# Pairing a minibinder with a strand of a bacterial NERD domain protein

An exposed strand poses two chemical problems at once. Its backbone needs hydrogen-bond partners in the right register, and its side chains need a surface that shields them from water without pushing the backbones apart. Here a 63-residue minibinder addresses such a site on a bacterial NERD domain-containing protein, of which the sequence below may be a single domain.

Target: MTLDQHFQLWNTIGTWVAGAATVGAVILSLHLARRAERIRVLTAVGVRLVFAGDGTPAEEHVGFTIVNLGDRSVTINSIGWRVGKGKNARHSMQRLYGQYTAQYPKQLVHGEQATFMVSFLAQPSWPKEFATGFVQDLSQRNLRTLRALIHTSVGETIEVKPEENLLQRLREVGT

Starting binder: SNIYIIPYDEVAALAEEVWEKYKDSGDFEGFFRELKEKLMEVYGVIPGKALIEALKRRVEKNQ

Computed backbone of the complex, before any changes:
Amino acid sequence: MTLDQHFQLWNTIGTWVAGAATVGAVILSLHLARRAERIRVLTAVGVRLVFAGDGTPAEEHVGFTIVNLGDRSVTINSIGWRVGKGKNARHSMQRLYGQYTAQYPKQLVHGEQATFMVSFLAQPSWPKEFATGFVQDLSQRNLRTLRALIHTSVGETIEVKPEENLLQRLREVGT
Amino acid sequence: SNIYIIPYDEVAALAEEVWEKYKDSGDFEGFFRELKEKLMEVYGVIPGKALIEALKRRVEKNQ
């Protein structure tokens, strides 16, 4: 191998290494940019006791708690429900009801929390009307398919499995 | 204008703990009296009738 062939080989290797590093840097940059655009939230859906500390009795609500853990702000546009699987799935929109509930739309910046609520006194008994009117099949198998759907401004819907305390209440009040 | 939000499962666990003392005698009146005292002491909560009925059904189911 001549001296010129060694020089050419080193230049070729350097070009490939630089090209690979450039492509790698672009891929990493795109991955980090997409990661930074992802929303991160902590969510909980379940039975909550709400009171004002003024001697009035505590009242039961379904609470939908969302905490924005990410750097990107997120707007909660609405909350809905899904029960069932596949083409047999049924959907509804949840109207909020309660003196202290957050309201849609609600923007959350980093570290902010909102709790959306439905009083059990809505319609005039939300758990009974929801169990019999929307869920209908109160078997454990069907109740395990129940999800709260949190609709956000970024086109992402967050599915939340309800806490067992809510599922148990629906079983208790259903016909 | 402060509000307080308590997870139901914490209240239910307290009710089950109190029920252990009364379950053998079946003394629901003593159970509810102590439960109301504990709810006020621990959480500052005055339970409504619907909550009391739900907690009664829960402890009865476990026995």

All structures and binding effects described here come from computation, and none is an experimental observation.

In the starting model, binder Y4, I6 and Y8 form backbone hydrogen bonds with target F51, L49 and V47, respectively. Each design is made from, and compared with, the current lead, meaning the best design so far.

## The binder's strand and its neighbours

The first design substitutes I to M at position 3, where the isoleucine lies in a loop against target Y100. The complex is predicted to be about as stable as the starting design, which remains the lead. No reliable pose emerges, so the methionine's contacts are unknown.

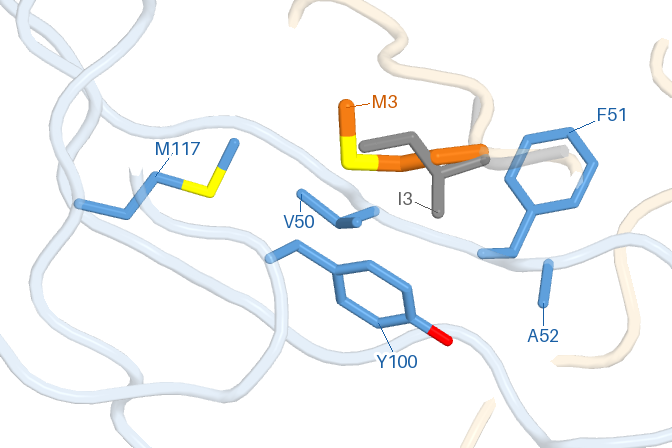
I to M at position 3 near target F51, A52 and Y100, with the old side chain gray, the new one orange and target residues blue. Here and below, any dashes link polar atoms that lie close in one sampled model; the text goes by what most predictions agree on, which may be fewer bonds.

The next design combines Y to E at position 4 with Y to R at position 8. Besides pairing through the backbone, Y4 covers target F51, A52 and G53, while Y8, in the first helix, rests on target V47 and N165. The predicted verdict is impaired binding, and both substitutions are dropped. The pose is uncertain. Trading two packed rings for charges may cost nonpolar contact, but neither change can be blamed alone.

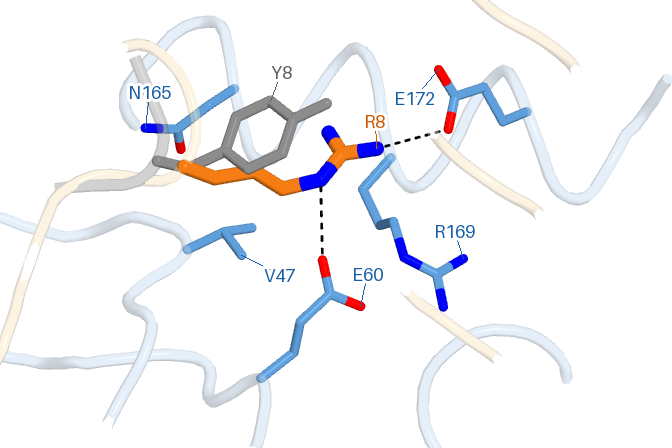
Y to R at position 8, with target V47, E60, N165 and R169.

I to P at position 5 replaces a strand residue that sits against target R48, T115 and M117. This is predicted to reduce affinity, and isoleucine stays. The model cannot place the variant with confidence. Proline lacks an amide hydrogen and restricts the backbone, so it probably disturbs the strand as well as its packing.

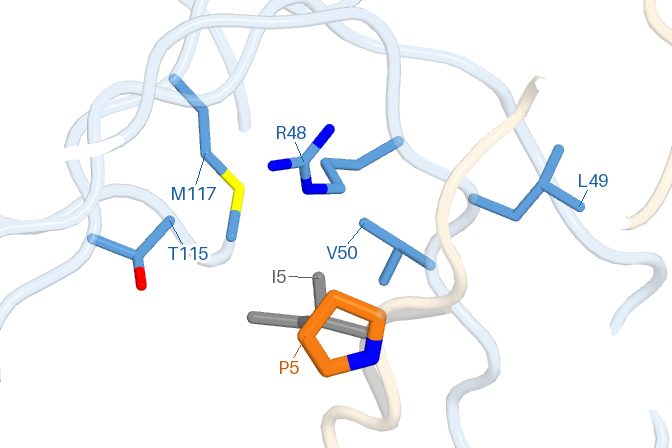
I to P at position 5, with target R48, T115 and M117.

Y to R at position 4 changes only the tyrosine over target F51, A52 and G53. It is predicted to stabilize binding and becomes the current lead. Arginine keeps the backbone bond and the packing with F51 but leaves the other two residues. Its long side chain can lie against an aromatic ring, though these contacts do not explain the gain.

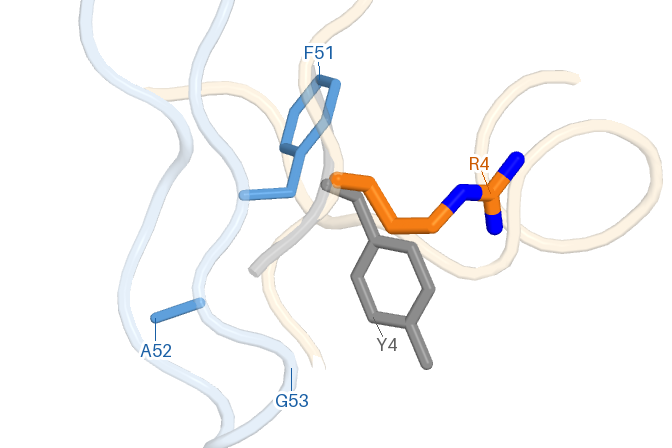
Y to R at position 4, with target F51, A52 and G53.

## The loops and the edge of the site

I to V at position 46 shortens a binder loop residue that touches target G55 and forms a backbone hydrogen bond with target A58. The modelled hold is neither appreciably tighter nor looser, and the lead is unchanged. Valine only grazes target residues 55 to 58, which suggests that close contact here contributes little.

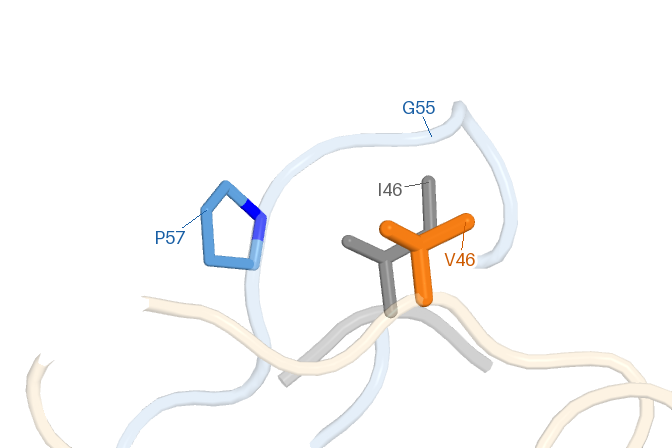
I to V at position 46, with target G55 and P57.

I to F at position 3 returns to the residue beside target Y100. Predicted affinity improves, and phenylalanine joins R4 in the current lead. It too contacts Y100, and a broad ring plausibly fits that tyrosine better than isoleucine or methionine does. Binder R57 also ceases to lie near the like-charged target R169, which may help.

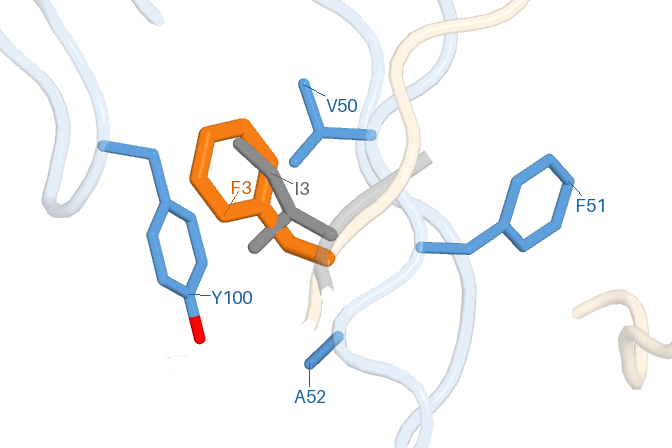
I to F at position 3, with target V50, F51, A52 and Y100.

D to F at position 9 replaces a first-helix aspartate that packs against and hydrogen-bonds to target N165, close to the negative target E163. The computed complex appears far less stable than the current lead, so aspartate is kept. There is no dependable pose. A bulky hydrophobic ring probably suits this polar spot poorly, even though it removes a repulsion.

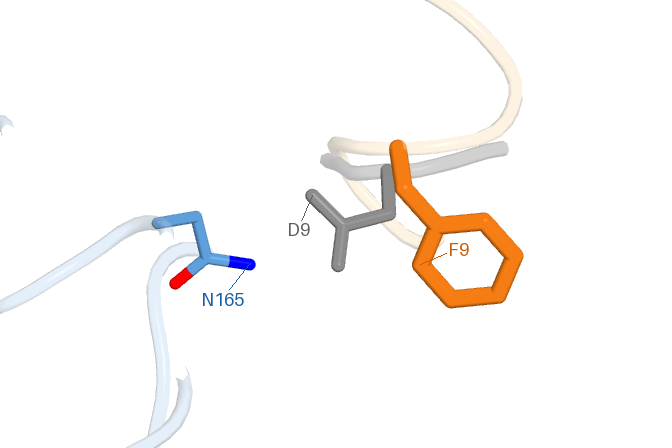
D to F at position 9, beside target N165.

## The helices behind the interface

One design pairs S to K at position 25, in the first helix, with I to A at position 52, in the third. Neither original residue has a steady contact with the target. A large improvement in binding is predicted, and both are carried forward. The new residues also stay clear of the target, but binder F3 gains contact with target A52, and binder L51 with target F51. Binder R58 moves near the like-charged target R169. The helices may settle differently, although the direct contacts offer no explanation and the credit cannot be divided.

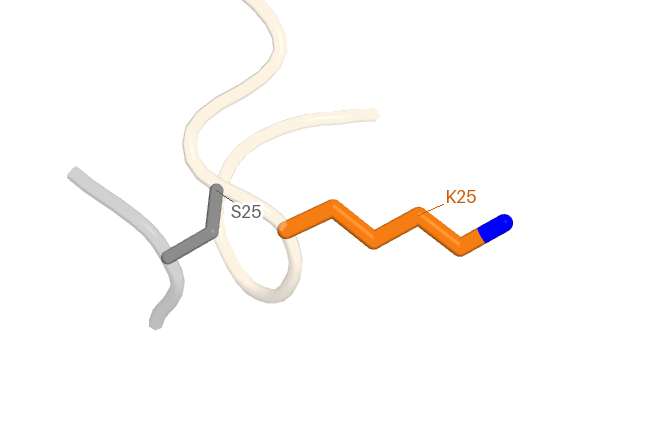
S to K at position 25, with no target residue close enough to be drawn.

## The paired strand and the hydrophobic patch

I to L at position 6 alters the residue that bonds to the backbone of target L49 and packs against target F51. The variant is predicted to lower affinity sharply and is set aside. Leucine keeps the hydrogen bond but packs against L49 instead. Binder F3 moves from target A52 to V50 and M117, binder I5 loses M117, and binder P7 loses target R48. A new hydrogen bond from binder Y8 to target E60 does not compensate. Isoleucine branches at its beta carbon, a shape that favors strands and probably keeps these neighbours in place.

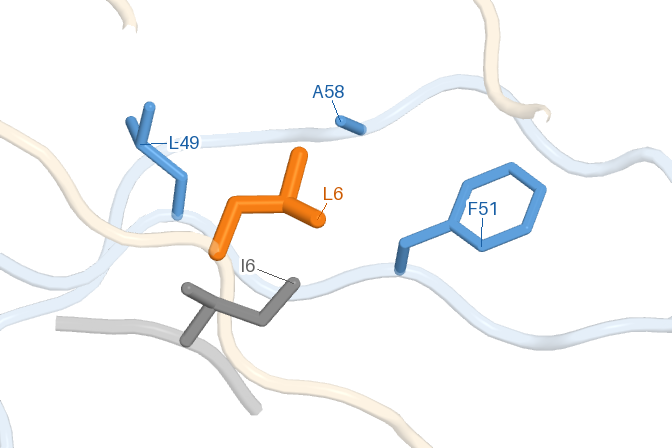
I to L at position 6, with target L49, F51 and A58.

Another design joins R to Y at position 4 with I to E at position 46. In the current lead, R4 pairs with the backbone of target F51, and I46 merely brushes that residue. The pair is predicted to be strongly destabilizing and is not adopted. Tyrosine keeps the backbone bond and packs on F51, while glutamate makes only marginal contact. Binder N62 gains a hydrogen bond to target Q168, but binder F3 loses target A52 and binder P7 loses target R48. Undoing the earlier gain at position 4 probably contributes, and a charge near F51 may add to the cost.

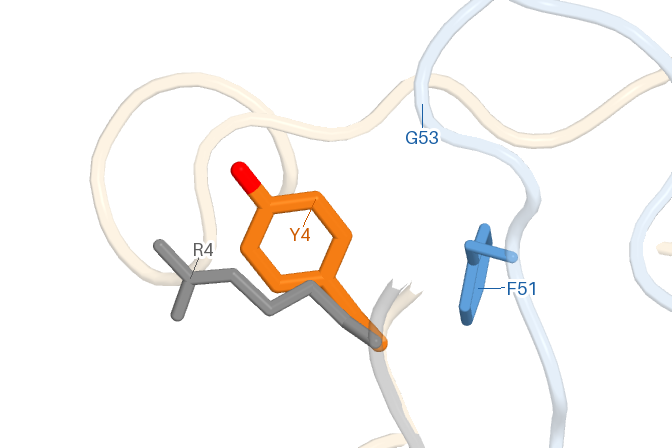
R to Y at position 4, with target F51 and G53.

Y to Q at position 8 removes a ring that now covers target V47 and L49, at a residue that also bonds to the V47 backbone. The predicted hold is much looser, and tyrosine is retained. No trustworthy pose results. Glutamine, like the arginine tried earlier, probably cannot supply the flat surface that these aliphatic residues favor.

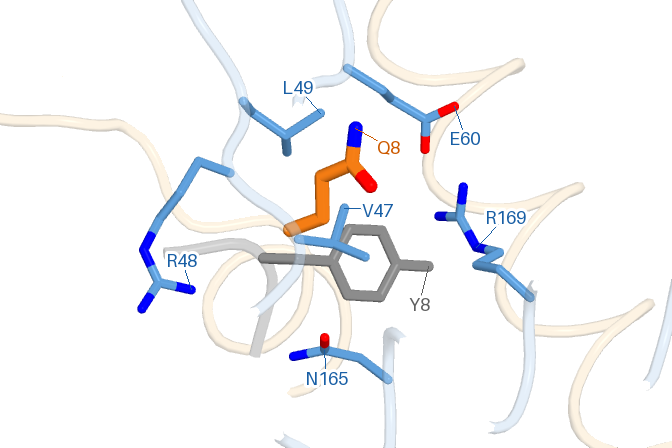
Y to Q at position 8, laid onto the earlier design's pose, with target V47, L49 and E60.

I to L at position 5 rearranges the side chain lying against target R48, T115 and M117. Predicted affinity is severely compromised, so the lead stands. The pose is unresolved, but the failure of both leucine and proline suggests a need for isoleucine's shape and strand preference, beyond simple hydrophobicity.

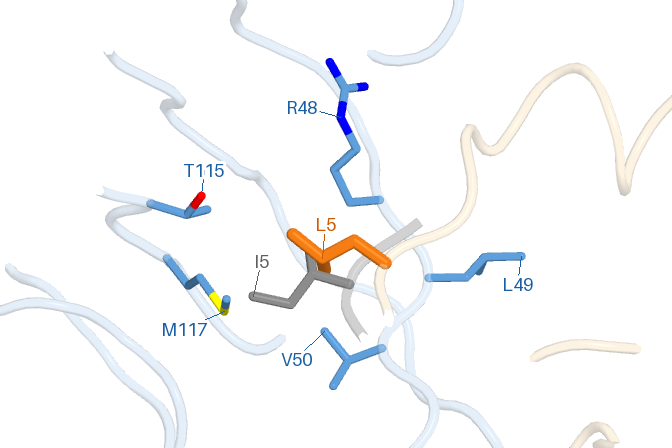
I to L at position 5, with target R48, T115 and M117.

L to I at position 51 makes the opposite exchange in the binder's third helix, where leucine contacts target L49 and F51. The modelled complex appears far less stable than the current lead, and leucine stays. The variant's placement is uncertain. Beta branching is less comfortable in a helix and may put bulk in the wrong place.

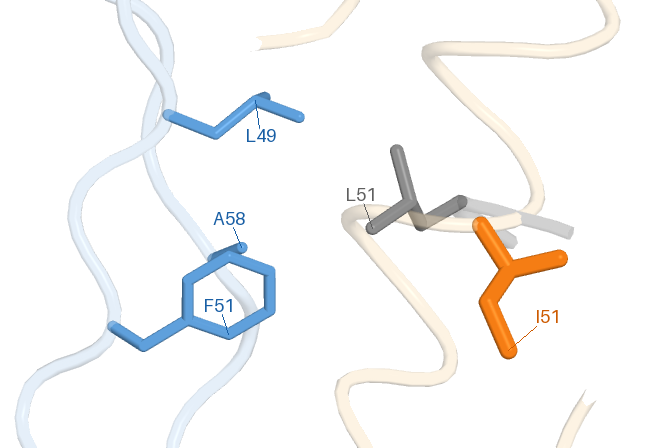
L to I at position 51, laid onto the earlier design's pose, with target L49, F51 and A58.

## The margins of the hydrophobic patch

F to M at position 3 replaces the ring touching target A52 and Y100. The prediction is weaker binding, so phenylalanine remains. Methionine keeps Y100 but loses A52, while binder I5 picks up target V50. Together with the earlier designs, this points to a preference for an aromatic surface here.

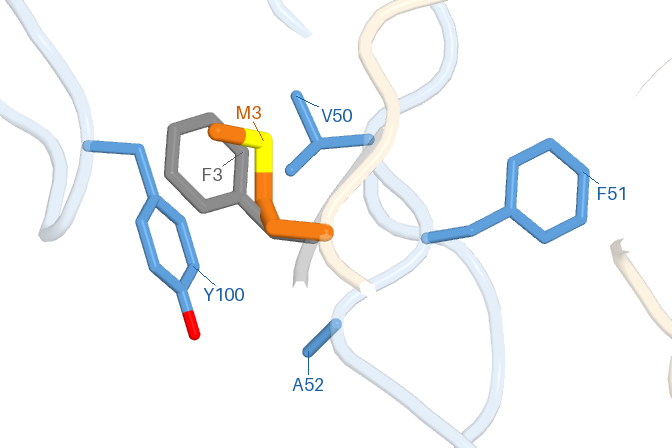
F to M at position 3, with target V50, F51, A52 and Y100.

L to Q at position 51 puts an amide where leucine meets target L49 and F51. It is predicted to reduce affinity and is discarded. Glutamine retains F51 but loses L49, and binder F3 loses target A52. The penalty is smaller than with isoleucine, suggesting that a helix-friendly shape matters here alongside a nonpolar tip.

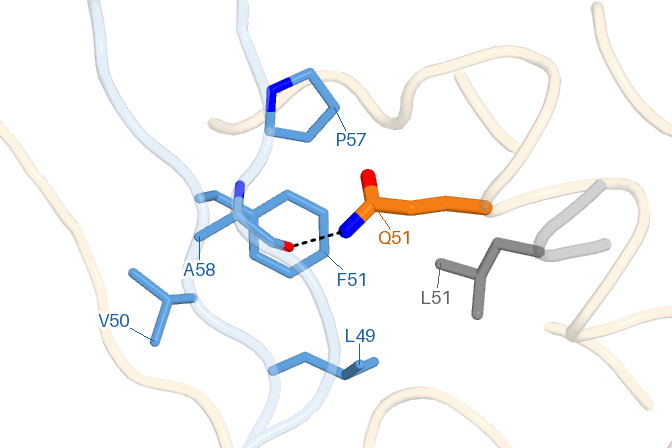
L to Q at position 51, with target L49, F51 and A58.

D to S at position 9 removes the carboxylate that bonds to target N165 near target E163. The computed verdict is roughly neutral, and the lead keeps aspartate. Serine scarcely reaches N165, so the lost bond and the relieved repulsion may offset each other. Given the phenylalanine result, a small polar residue seems to be what matters.

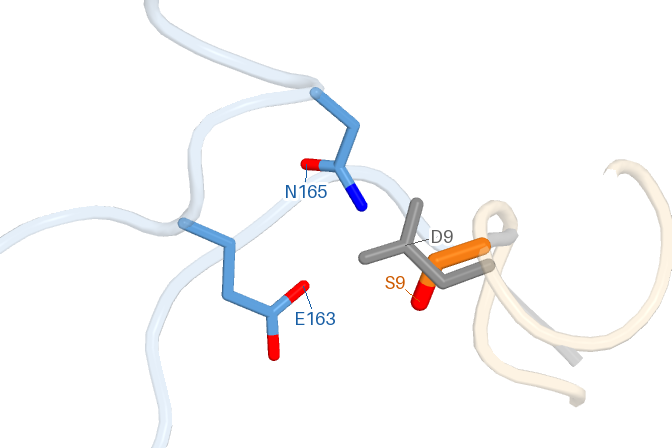
D to S at position 9, with target E163 and N165.

N to H at position 2 is combined with I to L at position 6. N2 skims target F51, A52 and G53 from a loop, while I6 pairs with target L49 and packs against F51. The predicted hold is much looser, and neither substitution is kept. The pose shifts, with histidine just reaching A52 and leucine keeping its backbone bond while touching both L49 and F51. Binder R4 gains packing on F51, but binder F3 again trades target A52 for V50 and M117, and binder I5 loses target T115 and M117. Leucine alone carries a similar penalty, so it is the likelier cause.

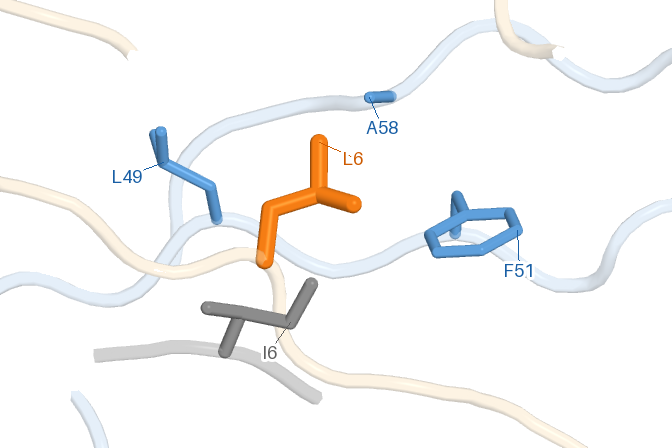
I to L at position 6 in the design that also carries H2, with target L49, F51 and A58.

## The complex as a whole

The best design carries I to F at position 3, Y to R at position 4, S to K at position 25 and I to A at position 52. It is predicted to bind far better than the starting design, with a confidently modelled interface.

Final binder: SNFRIIPYDEVAALAEEVWEKYKDKGDFEGFFRELKEKLMEVYGVIPGKALAEALKRRVEKNQ

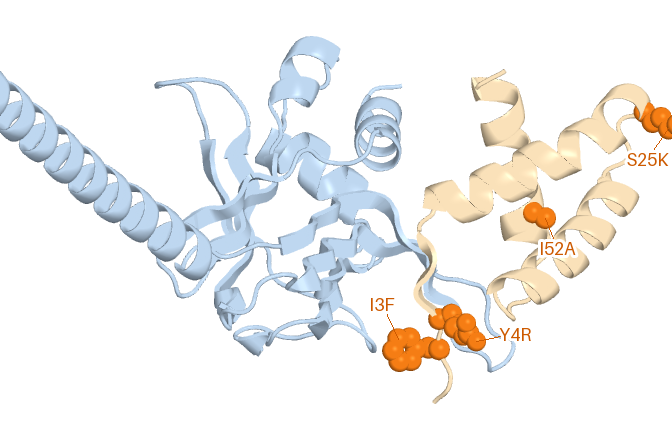
The final complex, with the target pale blue, the binder pale orange and the side chains that differ from the start as orange spheres.

## What the target asks of a binder

The predictions favor backbone pairing of binder positions 4, 6 and 8 with target F51, L49 and V47. Along this stretch they prefer phenylalanine at 3 against target A52 and Y100, arginine over tyrosine at 4, isoleucine at 5 and 6, and tyrosine at 8. Binder L51 completes the cover over target L49 and F51, supported by V11 and V45. Binder R58 and K61 form salt bridges with target E172, though their contribution is untested.

Position 9 accepts a small polar residue, and position 46 tolerates valine. K25 and A52 in the binder are favored as a pair, despite making no steady target contact. The predictions argue against proline at 5, leucine at 5 or 6, glutamine at 8, a bulky ring at 9, and isoleucine or glutamine at 51. At the centre of this site, even an exchange between isomers carries a large predicted cost.